# Binding the threonine-rich face of an Ig-like domain

The binder covers a surface made of threonine-rich β-strands and their adjoining loops, which contribute prolines, a leucine and aspartates. This surface belongs to an Ig-like domain-containing protein from Gammaproteobacteria, and the sequence shown may be only one domain of it.

Target: IDTVAPNAPVLDPINATVPVSGQAEPGSTVTVTYPDGTTATVVAGTDGSWSVPNPGNLVDGDTVTATATDPAGNTSLPGTGTVSADITAPVVALDDVLTNDSTPALTGTC

Starting 74-residue minibinder: SSRKAIIAAVEKIFYDIMEEYVQGGKATKENKEEAAEEAAAELDRRVEEAGLKPSERNMKMFKNTIRITLSQVQ

Predicted structure:
Amino acid sequence: IDTVAPNAPVLDPINATVPVSGQAEPGSTVTVTYPDGTTATVVAGTDGSWSVPNPGNLVDGDTVTATATDPAGNTSLPGTGTVSADITAPVVALDDVLTNDSTPALTGTC
Amino acid sequence: SSRKAIIAAVEKIFYDIMEEYVQGGKATKENKEEAAEEAAAELDRRVEEAGLKPSERNMKMFKNTIRITLSQVQ
Repeated sequence: IDTVAPNAPVLDPINATVPVSGQAEPGSTVTVTYPDGTTATVVAGTDGSWSVPNPGNLVDGDTVTATATDPAGNTSLPGTGTVSADITAPVVALDDVLTNDSTPALTGTC
Repeated sequence: SSRKAIIAAVEKIFYDIMEEYVQGGKATKENKEEAAEEAAAELDRRVEEAGLKPSERNMKMFKNTIRITLSQVQ
């Protein structure tokens, strides 16, 4: 049983529509605090990823925060994210080097 | 000069306070409610001292985070 607190969660870019997500210590309970004072909780996956539904009331310039609490009860410092209306949903990157030296079937744009 | 710069500056102050209270041990299981009030007031004081004018909504958010985080102190 470790008494060392988890690292602060990292929040992905936030907009008005996409789920609030990020990274945290695997297996920790992430507590997300919204601007209206309400919270959501989720357990970070084995890869450290976590996601909670977008509450639907976020506006440009809002701040969202998250803490991670490990099973031993140690709580991290908070991580923060700022809501920006300019941020779009993540696009899957197609920049990887292709094996077999083939012509890419798809560009990274539509 | 912009809302982003103000938010970043307030955020830095917020983190410094959280480090003092959580990792620095100013908040304990016995005093956590009082410590939350102290930390929230300290945020106000340092933000004002720095001449920053964040929105009321963002300040409430940081203070709510202080209260929630310190409530979890063991």

Nothing here is measured in a laboratory: the structures are predicted, and each outcome rests on a computed score.

Binder helix 1 lies against target L77, P78 and T80, while helix 3 crosses the strands bearing target T33, T63 and T65. Each round compares one mutation with the reference, the best design so far, which is initially the starting sequence.

## Round 1: Q72→A

Q72→A, late in helix 3, ranks level with the reference. Alanine touches target T75 as glutamine does, so the longer side chain seems dispensable. Elsewhere, binder R3 gains a salt bridge to target D60, and binder Y15 trades its hydrogen bond to the target T80 side chain for contact with P78.

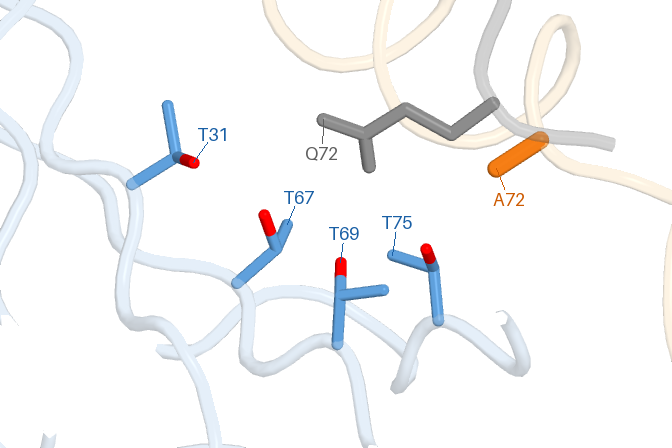
Q72→A beside target T67 and T75, with the old side chain gray, the new one orange and target residues blue. The close-ups each come from a single predicted structure, whose polar contacts are dashed; some don't hold up in repeat predictions, and the text doesn't count them.

## Round 2: I68→S

The score is essentially unmoved by I68→S in helix 3. Isoleucine rests against target T33, whereas serine hydrogen-bonds to it. Threonine offers both a methyl and a hydroxyl, which may explain why either partner serves.

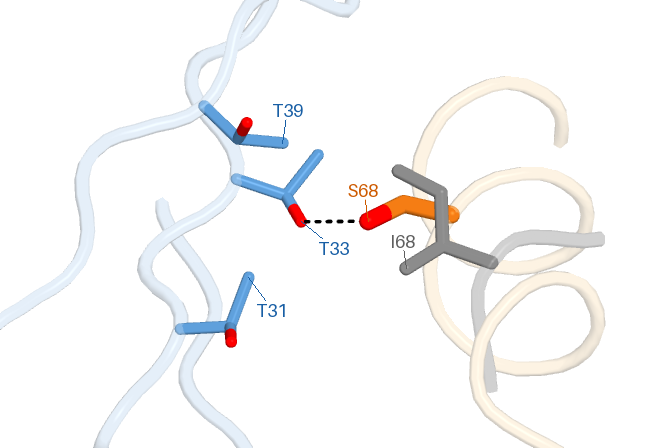
I68→S with target T31, T33 and T39.

## Round 3: E19→H

E19→H, in helix 1, ties with the reference. Both side chains only graze target L77. Binder Y15 gains contact with that leucine but loses its hydrogen bonds to target P78 and T80, at no evident net cost.

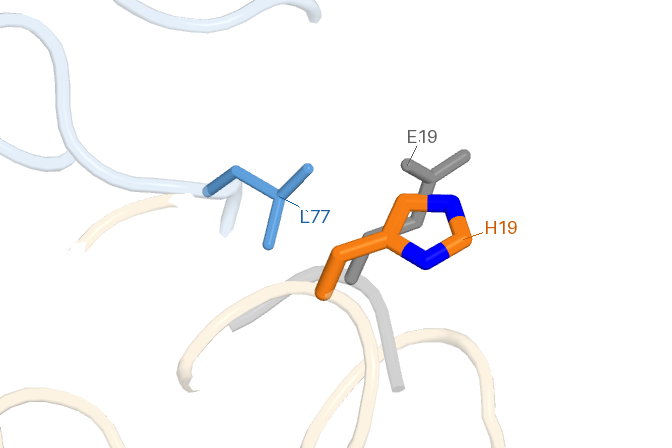
E19→H next to target L77.

## Round 4: T69→I

With T69→I in helix 3, the ranking holds steady. Isoleucine, β-branched like threonine, keeps the contacts with target T67 and P78, suggesting that the hydroxyl is not required.

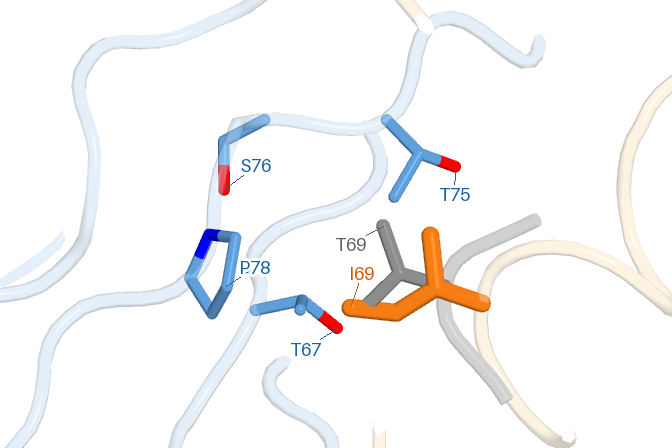
T69→I near target T67 and P78.

## Round 5: R57→Q

R57→Q, early in helix 3, ranks lower. Arginine forms a salt bridge with target D62, which neutral glutamine cannot reproduce. That loss is a plausible cause, although the variant's placement is too uncertain to assign contacts.

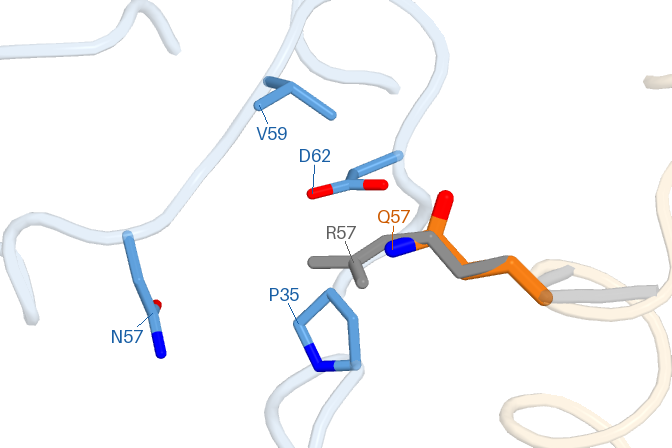
R57→Q laid onto the earlier design's pose, with target N57, V59 and D62.

## Round 6: F62→I

F62→I in helix 3 is inferior by the score. Phenylalanine lies against target T63, and the isoleucine variant yields no reliable binding geometry. The smaller, branched residue may fail to replace the ring's surface or to support the helix.

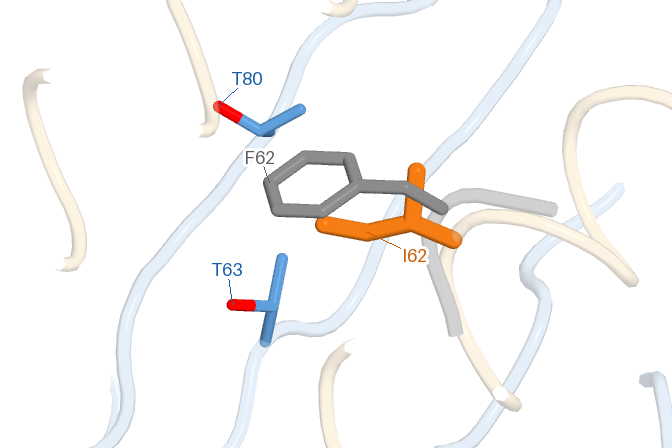
F62→I with target T63 and T80.

## Round 7: R57→P

R57→P also ranks below the reference. The complex is not confidently modelled, and proline could disturb helix 3. Like glutamine, it lacks the positive charge that pairs with target D62, the simplest shared explanation.

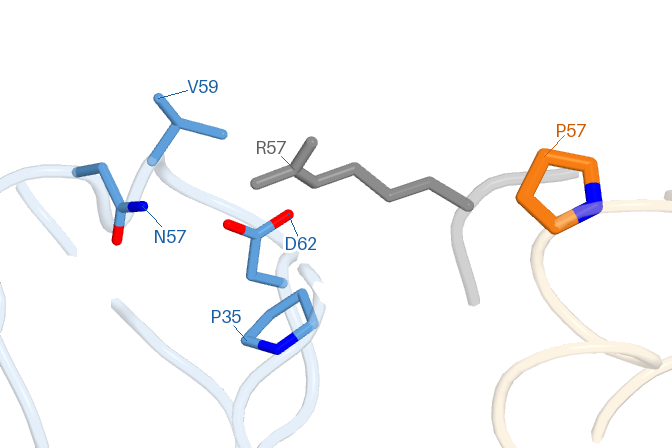
R57→P among target P35, N57, V59 and D62.

## Round 8: T69→N

A much lower rank follows T69→N, and no dependable pose emerges. Threonine and isoleucine both meet target T67 and P78 from this position. Asparagine lacks their methyl groups and β-branching, so it probably fits this nonpolar contact poorly.

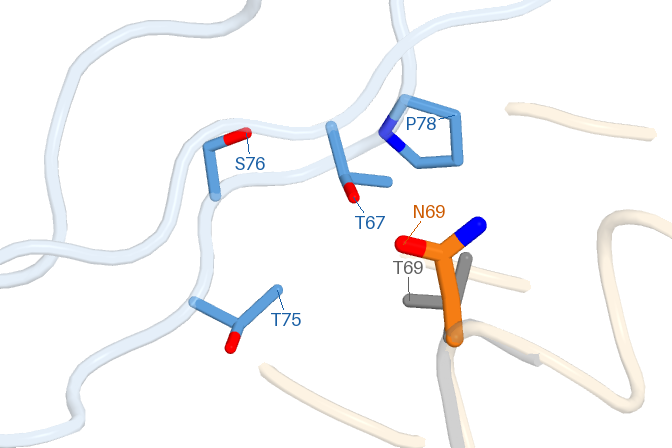
T69→N placed on the earlier design's pose, near target T67 and P78.

## Round 9: M61→R

M61→R in helix 3 is far inferior by the score. Methionine nestles among target T33, Y34, P35, T63, V64 and T65. The variant cannot be placed with confidence, perhaps because arginine would bury a bulky, charged group in this uncharged patch.

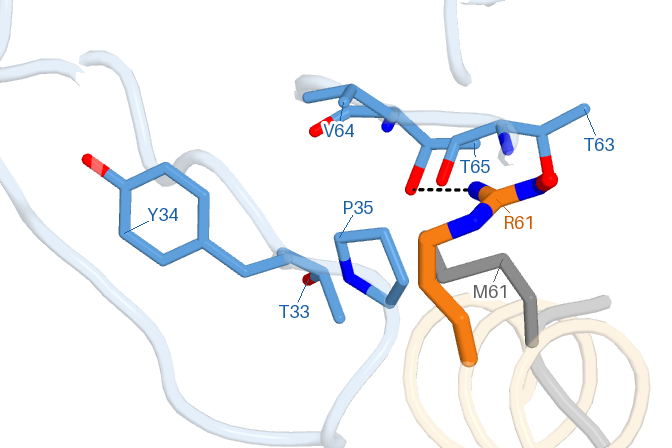
M61→R amid target T33, Y34, P35 and T63 to T65.

## Round 10: F14→W

F14→W in helix 1 leaves the rank much as it is. The larger ring extends the contact from target P78 to target T65 and T80, but binder Y15 loses its hydrogen bonds to P78 and T80. The two effects may cancel.

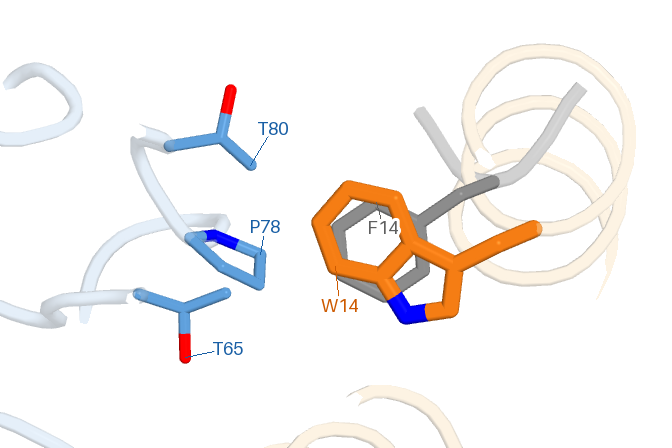
F14→W against target T65, P78 and T80.

## Round 11: I7→V

Little separates I7→V, in helix 1, from the reference. Isoleucine only brushes target G61 and T63, and valine brushes these and T82. Such marginal contact is consistent with tolerance of a shorter side chain.

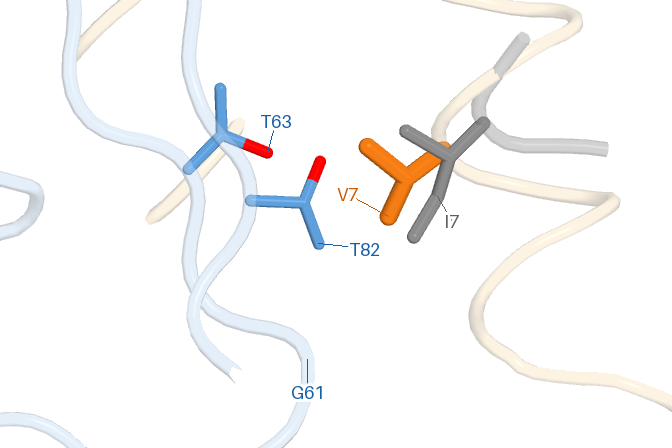
I7→V near target G61, T63 and T82.

## Round 12: E19→L

E19→L ranks neither higher nor lower. Leucine makes a real hydrophobic contact with target L77, which glutamate merely skims. The contacts do not explain why this brings no gain.

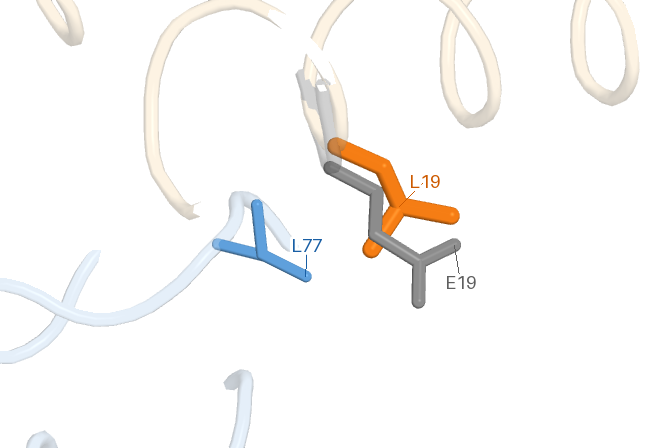
E19→L beside target L77.

## Round 13: M61→L

M61→L ranks higher and becomes the reference. Leucine keeps methionine's partners except target V64, while binder R57 gains contact with target P35 and a hydrogen bond to the backbone of target N57. A compact, less flexible hydrophobe may seat helix 3 better.

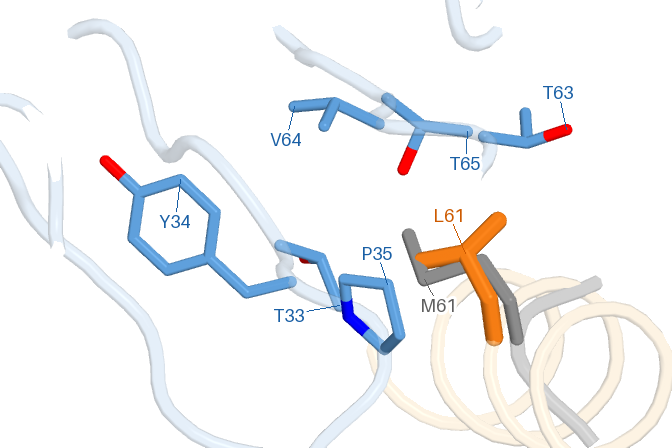
M61→L with target T33, Y34, P35 and T63 to T65.

## Round 14: L61→K

L61→K ranks far below the new reference. Leucine's fit against target T33, Y34, P35, T63 and T65 gives way to an uncertain pose. Together with the arginine result, this suggests that the patch disfavors long, positively charged side chains.

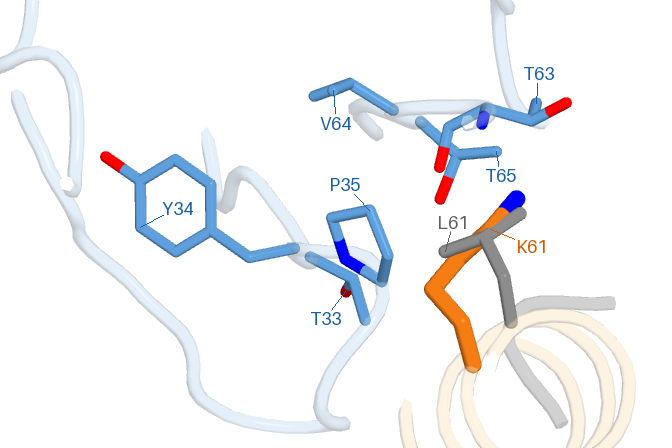
L61→K among target T33, Y34, P35 and T63 to T65.

## Round 15: N64→L

N64→L in helix 3 scores on a par with the reference. Leucine settles against target T33 and G37, which asparagine hardly reaches. Binder E11, R57 and Q74 lose packing against target T80, P35 and G73 respectively, possibly offsetting the gain.

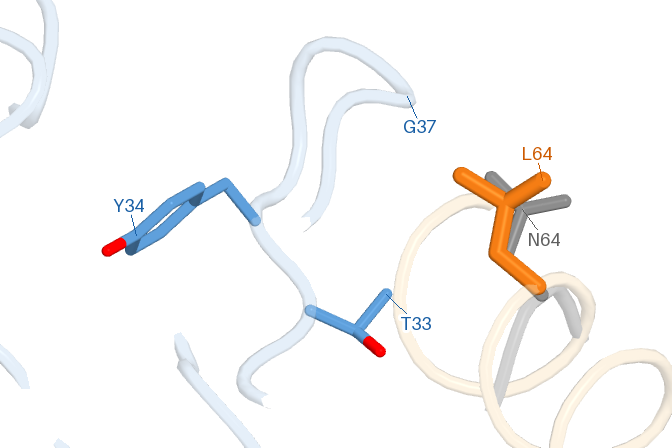
N64→L beside target T33, Y34 and G37.

## Round 16: Q72→A

Q72→A, now made alongside L61, is superior by the score and is carried forward. Alanine gives up the hydrogen bond that glutamine makes to target T75 in this reference, but stays in contact. Binder R3 comes to rest on target G61, and binder Y15 loses its bond to the target T80 side chain. These shifts do not clearly explain the gain, but the contrast with round 1 suggests that the effect depends on the rest of the design.

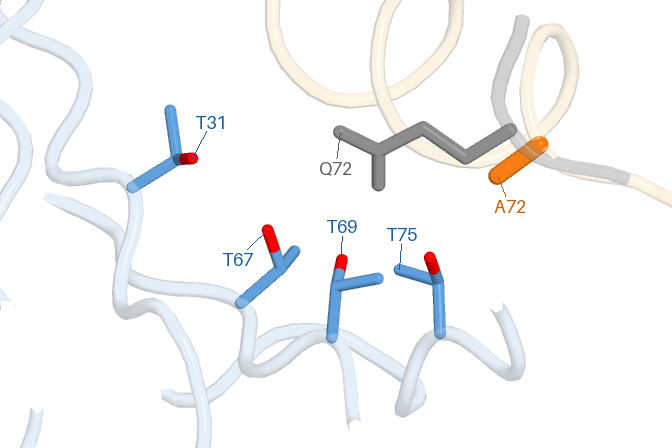
Q72→A with target T31, T67, T69 and T75.

## Round 17: V22→F

V22→F in helix 1 ranks much higher and becomes the reference. Valine reaches only target L77, whereas phenylalanine spans L77 and T75. Binder Q23 also gains contact with L77, and binder T69 with target P78. The ring probably covers nonpolar loop surface that valine leaves exposed.

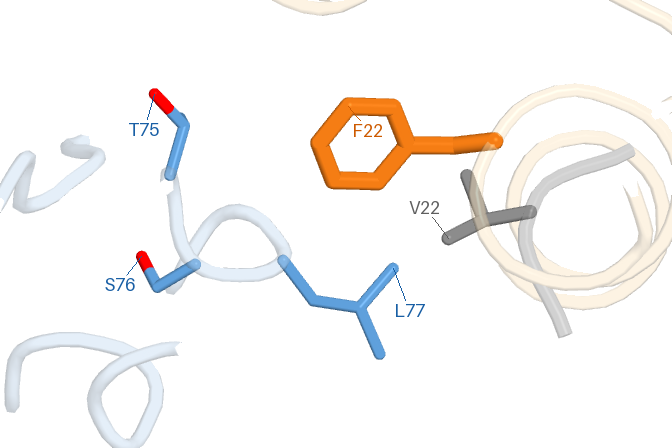
V22→F against target T75, S76 and L77.

## What the target asks of a binder

The best design combines M61→L, Q72→A and V22→F. It ranks far above the start, and its interface is predicted with confidence.

Final sequence: SSRKAIIAAVEKIFYDIMEEYFQGGKATKENKEEAAEEAAAELDRRVEEAGLKPSERNMKLFKNTIRITLSAVQ

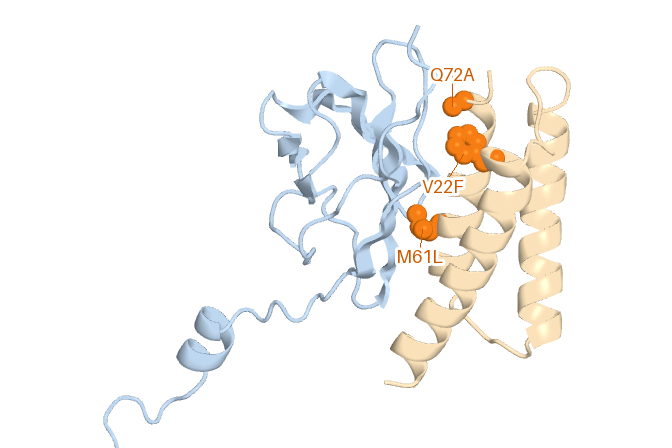
The final complex, with the target pale blue, the binder pale orange and side chains that differ from the start as orange spheres.

On helix 3, the predictions favor an uncharged hydrophobe at binder position 61, with leucine ahead of methionine against target T33, Y34, P35 and T63. They also favor arginine at 57 opposite target D62, phenylalanine at 62 over target T63, and threonine or isoleucine at 69 beside target P78. Alanine at 72 helps once L61 is present.

On helix 1, they favor a large aromatic residue at 22, spanning target T75 and L77. Binder F14, Y15 and M18 cover target P78, and binder E11 hydrogen-bonds to target T80, although of these only position 14 is varied. Binder positions 7, 14, 19, 64 and 68 tolerate the substitutions tried, and extra contact there earns no higher rank.

The predictions argue most strongly against arginine or lysine at 61 and asparagine at 69, and also against glutamine or proline at 57 and isoleucine at 62.